# Fitting a helical minibinder to a DUF433 protein

How does a small protein cover a surface where charged and greasy groups sit side by side? Our target, a DUF433 domain-containing protein from Alphaproteobacteria, poses that problem. Its site combines an acidic helix, a proline flanked by tyrosines, and an arginine beside a glycine-rich loop.

The target sequence is: MRTFDRITQKPGIMGGKACIRGMRVTAAMVVNQIGAGRDIDEVLADYPYLEREDVLQALQYAAWLAEGKDLALAEEA

We start from this 85-residue minibinder: LKGMSDGEKAPVRKVLRKIIAVYENDVAALMNEKAKFARKYYKQIKAGKPDSKEGRKLRNQLLAVLKKIQAVYDLIDERTMLIAE

Backbone model:
Amino acid sequence: MRTFDRITQKPGIMGGKACIRGMRVTAAMVVNQIGAGRDIDEVLADYPYLEREDVLQALQYAAWLAEGKDLALAEEA
Amino acid sequence: LKGMSDGEKAPVRKVLRKIIAVYENDVAALMNEKAKFARKYYKQIKAGKPDSKEGRKLRNQLLAVLKKIQAVYDLIDERTMLIAE
């Protein structure tokens, strides 16, 4: 079972985007930094209030969204 | 903007979008300031010194800029919610 206790999403915060622990840092911001080739320590330097597990969980959350749609809807194919 | 007609809402939304654009420019400027401190802080991390006196000073400067960025995003979010009404 996948749980994302560091991922928060509220209407009216960052346009309702998924954020890290209620902060104005979206999960997408973190994932895009890693996708652009930055290492985790560079992300943590940009956002010192983040922890290594925040970055890892944001990546797992993105993978879950991509995998969950395919796996959860495999019967539709 | 509840209780207003579409004709009454249109000019208010136009003003709110202009205000949001100004705040978005403020965020961009603060992001540039953050990047300057972040590059210096990253060097401290790479040197094994994130908790040195200089490392802690840079971290505090970054947190202060991030707090300003958060405050501006709060203003943007407030106006965005008003436009949606």

The binder's first helix lies against the target's acidic stretch, from D39 to D46. Its second runs past the target's Y47, P48 and Y49 toward R24 and the loop around M14. All structures and outcomes here are computed rather than measured, with each change in binding reflecting how a structure predictor rates the variant's interface. At each step we compare a variant with the incumbent, the best design so far.

## Y73L

Our first replacement, Y73L on the second helix, ranks far lower than the start. The tyrosine rests against the target's M14 and R24, and an aromatic face is a good partner for both methionine and arginine. With leucine, the binder has no reliable predicted placement, which suggests that a smaller aliphatic group cannot stand in for the ring.

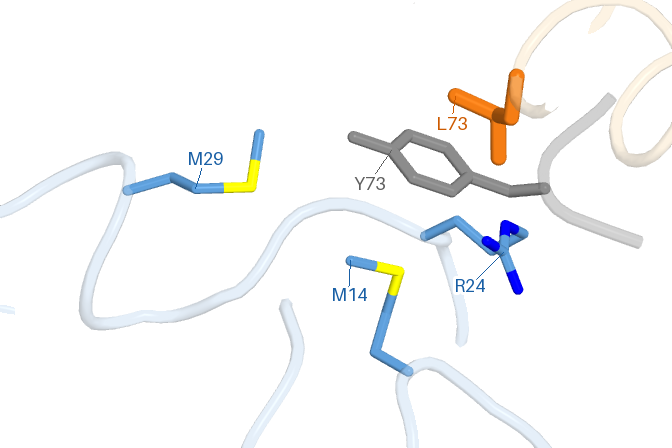
Y73L beside target M14, R24 and M29, with the old side chain in gray, the new one in orange and target residues in blue. Each close-up shows one of several predicted models, with close polar atoms joined by dashes; the description keeps to bonds found in a majority of the models.

## R59I

R59I, earlier in the same helix, is predicted to be strongly deleterious. The arginine lies against the target's P48 without forming a salt bridge. Isoleucine may lack the reach, or the positive charge may matter near an acidic surface. The variant's pose is too uncertain to tell us which.

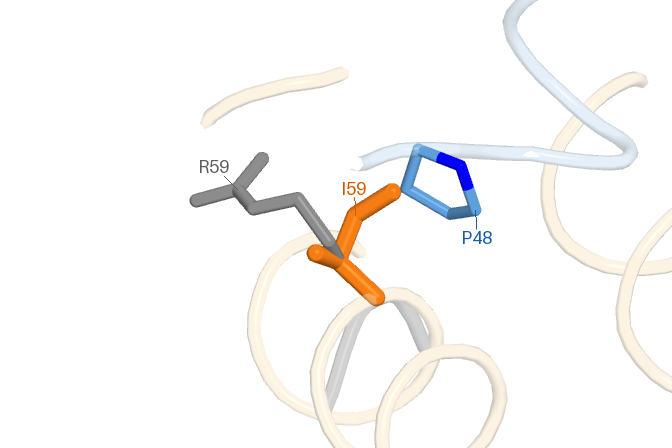
R59I near target P48, with the variant laid onto the earlier design's pose.

## Y41I

On the first helix, Y41I gives a far poorer predicted binder. The tyrosine spans the target's A45 and P48, and isoleucine leaves no dependable model of the complex. Aromatic rings often pair well with proline, and a compact, branched side chain probably cannot cover the same patch.

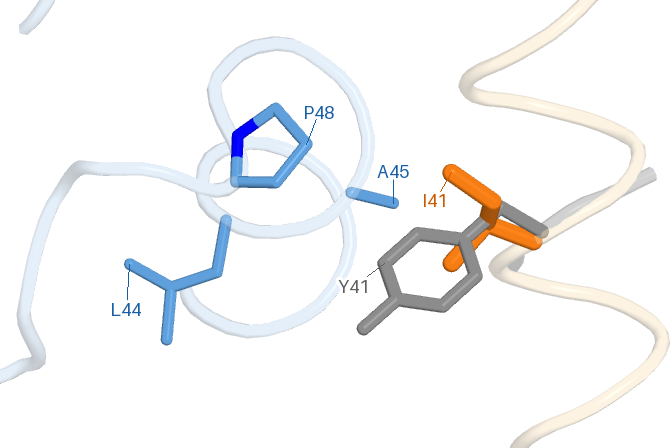
Y41I overlaid on the earlier pose, with target L44, A45 and P48.

## L66H

With L66H, in the middle of the second helix, the design ranks lower. Leucine nestles against the target's Y47 and Y49, whereas histidine keeps Y49, adds a hydrogen bond to it and lets go of Y47. Elsewhere, binder K34 gains a hydrogen bond to the backbone of target D46 but also leaves Y47, and binder Y41 loses target P48. The new polar bonds apparently fail to repay the lost packing.

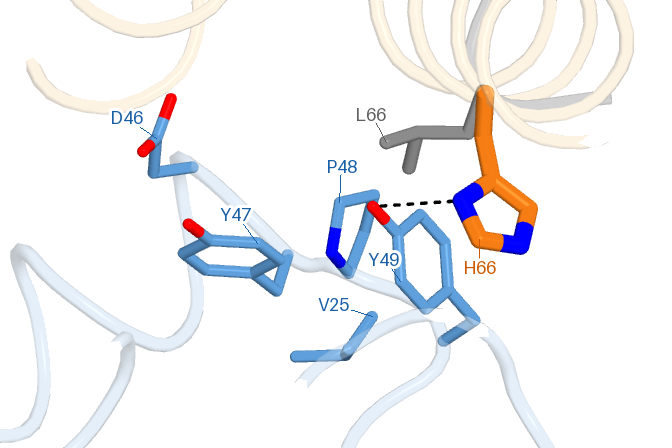
L66H among target V25, D46, Y47, P48 and Y49.

## D77Y

D77Y, farther along that helix, ranks far below the incumbent. Consider what the aspartate does: it sits against the target's G12 and I13, accepts a hydrogen bond from the M14 backbone and forms a salt bridge with R24. The tyrosine variant cannot be placed with confidence, plausibly because a bulky, neutral ring suits neither the space nor the charge.

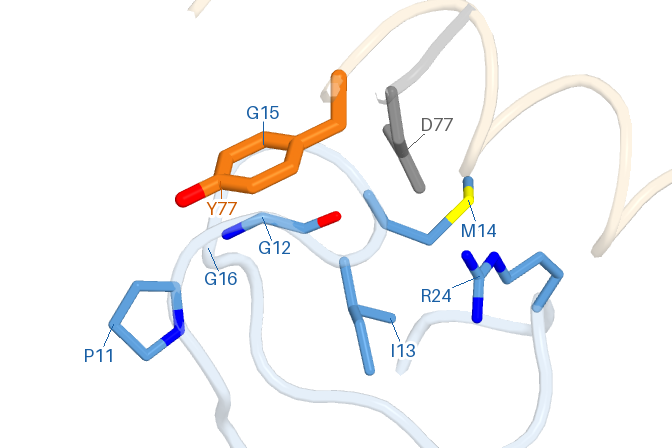
D77Y overlaid on the earlier pose, with target P11 through G16 and R24.

## K34L and Y42I

Together, the first-helix replacements K34L and Y42I are predicted to be highly deleterious. Binder K34 makes a salt bridge with target D46 and touches Y47. Binder Y42 hydrogen-bonds to target D39 while covering D41, E42 and A45. Hydrocarbon side chains can supply neither polar interaction, and no convincing complex emerges, though this step cannot divide the blame between them.

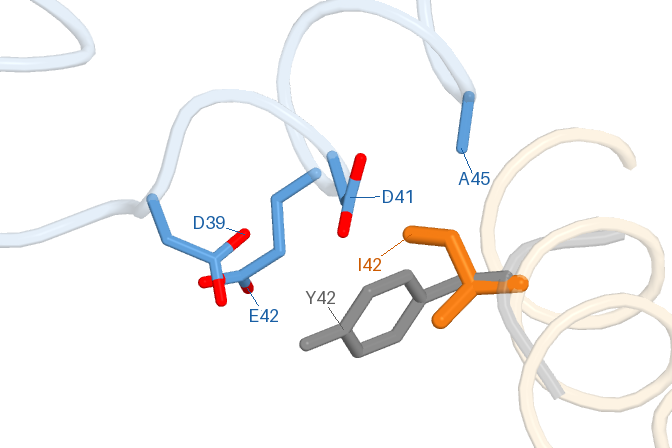
Y42I from the paired replacement, overlaid on the earlier pose with target D39, D41, E42 and A45.

## K34E

K34E alone makes a much poorer predicted binder. Where lysine pairs with the target's D46, glutamate would bring one acid up against another. Repulsion is a reasonable inference, although the variant has no trustworthy pose in which to see it.

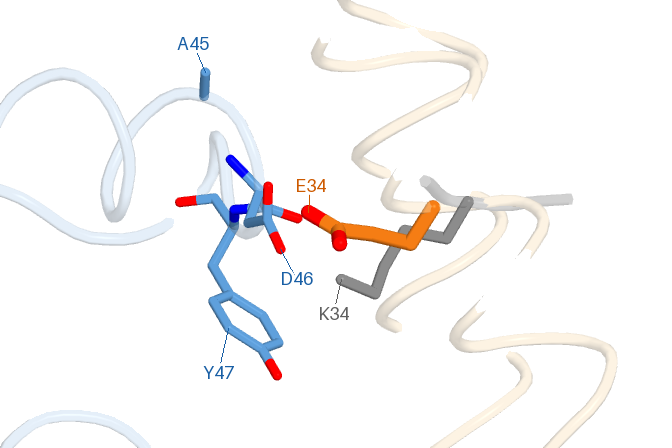
K34E overlaid on the earlier pose, with target A45, D46 and Y47.

## Y42N

The single replacement Y42N ranks far lower, so the start remains our incumbent. Asparagine can form hydrogen bonds, but it is probably too short to reach the target's D39 while covering D41, E42 and A45 as tyrosine does. The binder's placement becomes uncertain, and polarity alone seems insufficient here.

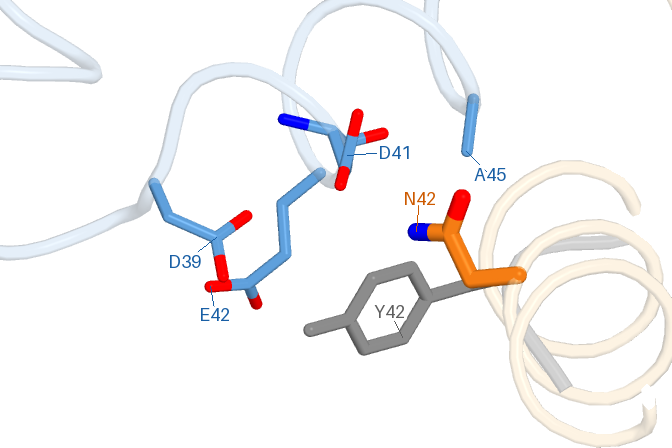
Y42N overlaid on the earlier pose, with target D39, D41, E42 and A45.

## D74K

D74K, a charge reversal on the second helix, ranks higher and becomes the incumbent. The aspartate has a salt bridge with target R24, while the lysine simply lies against that arginine, so local charge does not explain the result.

Look at the rest of the interface. Binder Q70 gains a hydrogen bond to the R24 backbone, and binder L62 reaches target D46. Meanwhile binder Y41 loses target P48, and Y42 loses its hydrogen bond to target D39. The benefit may come from a small resettling of the whole binder.

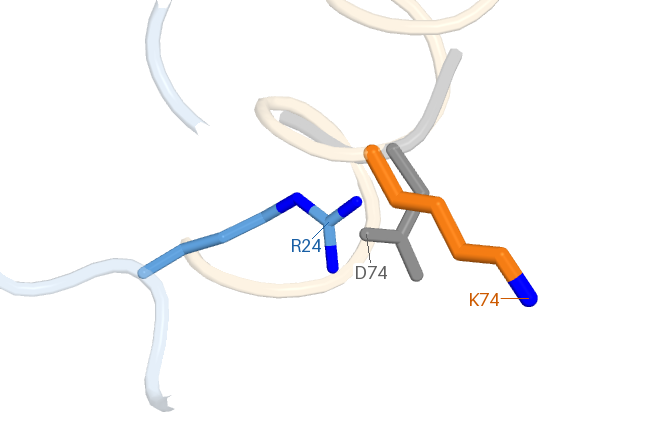
D74K next to target R24.

## D77Q

With K74 carried forward, D77Q is predicted to be severely deleterious. Glutamine can still form hydrogen bonds, but it is longer than aspartate and has no charge to offer target R24. The prediction settles on no reliable arrangement, suggesting that the niche beside the target's M14 backbone needs the short reach, the charge or both.

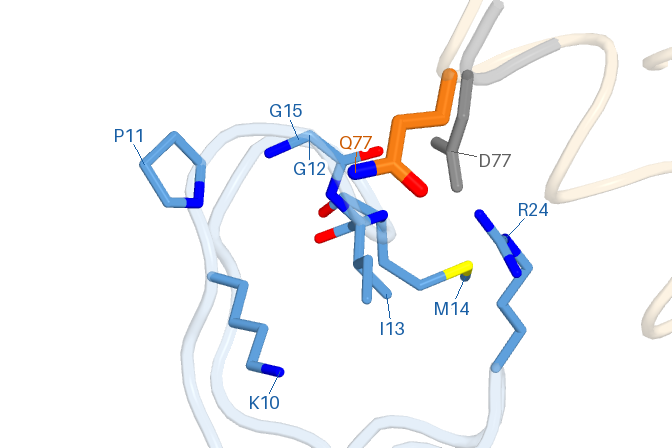
D77Q overlaid on the earlier pose, with target K10 through G15 and R24.

## Y73L alongside K74

In this new background, Y73L again ranks far lower. The incumbent's tyrosine now touches target M29 as well as M14 and R24, and leucine again leaves the complex ill defined. The apparent need for a broad ring holds whichever charge sits next door.

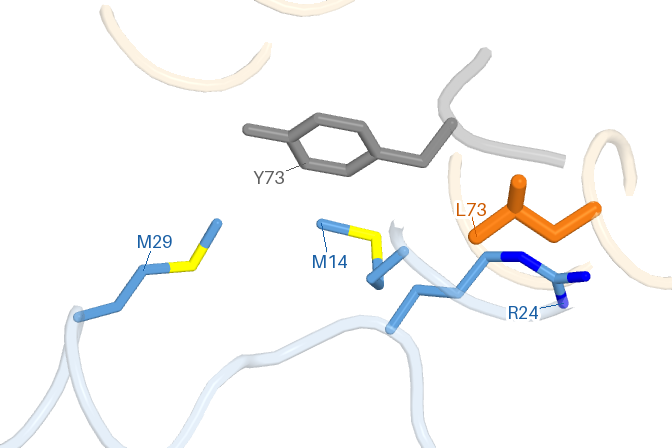
Y73L overlaid on the earlier pose, with target M14, R24 and M29.

## L66N

L66N yields a far poorer predicted binder. It puts a small amide where leucine meets the target's Y47 and Y49, and the variant finds no credible docking position. Taken with the histidine result, this suggests that those rings prefer a nonpolar partner.

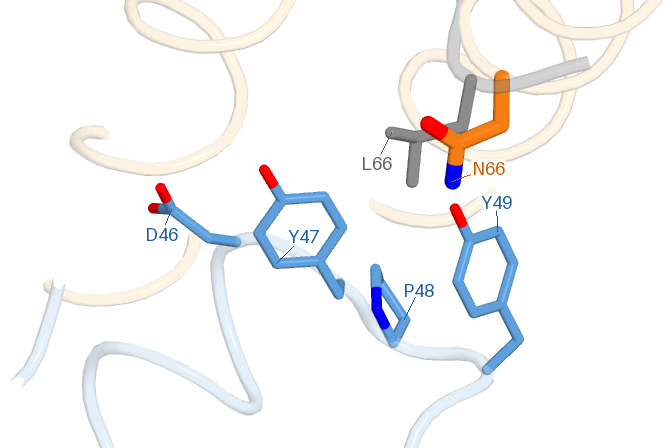
L66N overlaid on the earlier pose, with target D46, Y47, P48 and Y49.

## L62V

L62V, on the second helix, is predicted to be beneficial, and it joins K74 in the incumbent. Leucine touches the target's D46 and P48, while the shorter valine keeps only P48. Binder K34 adds a hydrogen bond to the D46 backbone. Binder Y42 settles against target D39 and recovers its hydrogen bond there, though it leaves A45. Trimming a greasy group beside an acid may let these polar partners seat better.

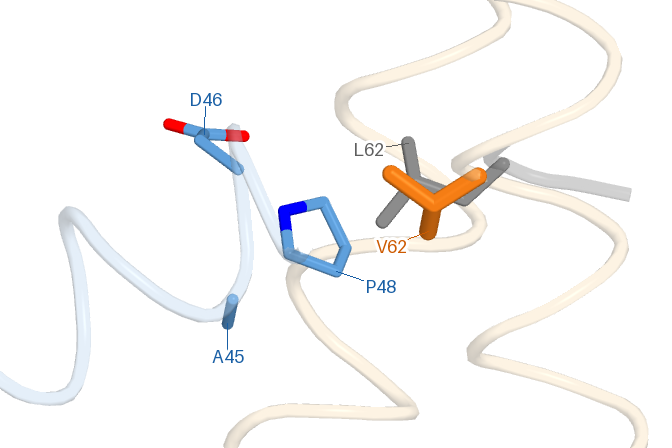
L62V near target A45, D46 and P48.

## Y41D

Back on the first helix, Y41D ranks far below the incumbent. A ring covering the target's A45 and P48 gives way to a small carboxylate near an already acidic helix, and the pose becomes unreliable. Charge may contribute, but since isoleucine also fares badly, loss of the ring is the likelier common cause.

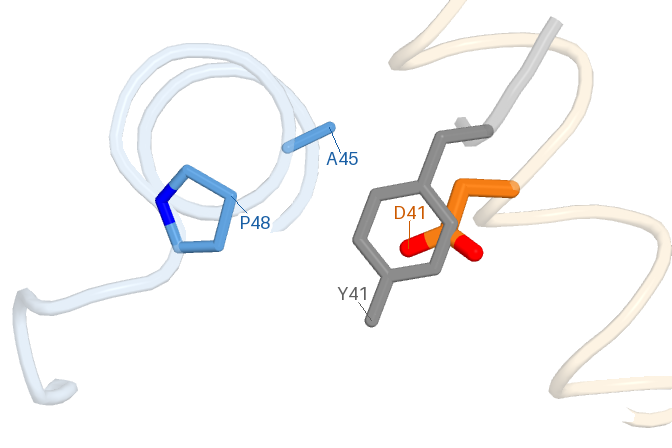
Y41D overlaid on the earlier pose, with target A45 and P48.

## Q70D and E85Q

Combining Q70D with E85Q gives a better predicted binder, and both pass into the incumbent. On the second helix, Q70 leans on target R24 and hydrogen-bonds to its backbone and to target Y49, whereas aspartate only grazes R24. Position 85, at the binder's tail, has no lasting contact with the target before or after. The contacts do not explain the gain, and we cannot credit either replacement alone.

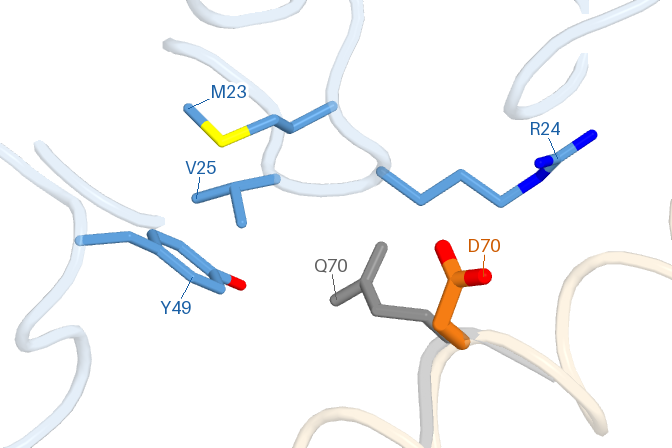
Q70D among target M23, R24, V25 and Y49.

## M31E

M31E is predicted to be about neutral, so the incumbent keeps its methionine. Either side chain merely brushes the target's Y47. This first-helix position seems peripheral enough to tolerate a considerable change in chemistry.

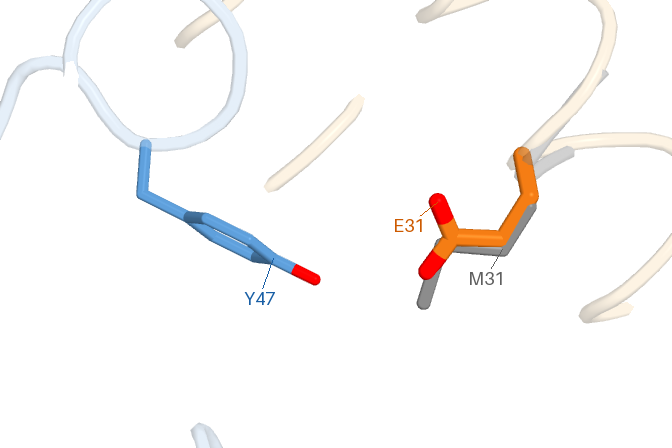
M31E near target Y47.

## D77I

With D77I, the design ranks far lower. Isoleucine might still touch the target's G12 and I13, but its side chain can neither hydrogen-bond to the M14 backbone nor pair with R24. As with tyrosine and glutamine, no well-defined complex results, which points to a specific role for the short carboxylate.

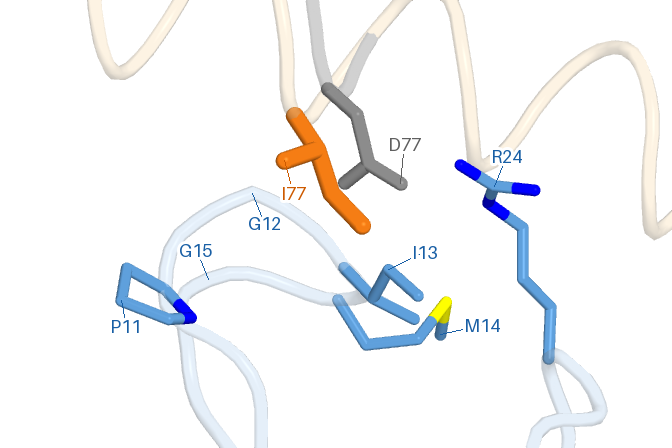
D77I overlaid on the earlier pose, with target P11 through G15 and R24.

## L62V, Q70D, D74K and E85Q together

The best design overall carries L62V, Q70D, D74K and E85Q. It ranks far higher than the start, and its interface is predicted with confidence.

Its sequence is: LKGMSDGEKAPVRKVLRKIIAVYENDVAALMNEKAKFARKYYKQIKAGKPDSKEGRKLRNQVLAVLKKIDAVYKLIDERTMLIAQ

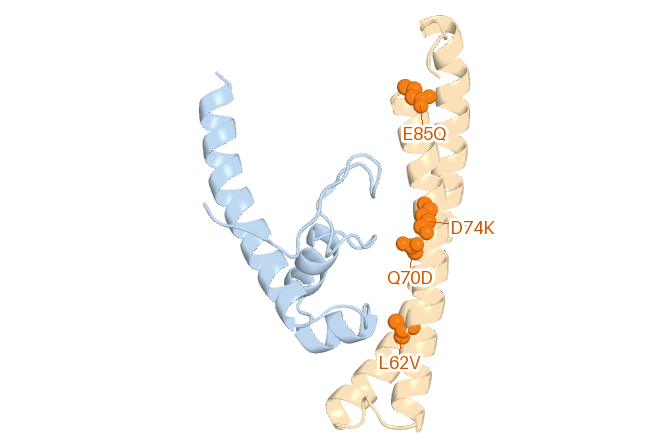
The whole final complex, with the target in pale blue, the binder in pale orange and the side chains that differ from the start as orange spheres.

So what does this target want? On the binder's first helix, the predictions favor a positive side chain at 34 facing target D46, an aromatic ring at 41 over target A45 and P48, and a tyrosine at 42 that can reach target D39. On the second, they favor a long arginine at 59 and a compact valine at 62 around target P48, with nonpolar leucine at 66 against the flanking tyrosines. Farther along, they favor an aromatic ring at 73 and aspartate at 77, both engaging target M14 and R24.

There is more freedom at binder positions 31, 70 and 74. Lysine at 74 is preferred to aspartate despite the like charge of target R24 nearby, and aspartate at 70 is supported only in company with Q85, so a modelled salt bridge or hydrogen bond is not always worth keeping. What the predictions consistently disfavor is shrinking the binder's interface tyrosines, making 66 polar, putting an acid at 34, or giving up the short carboxylate at 77.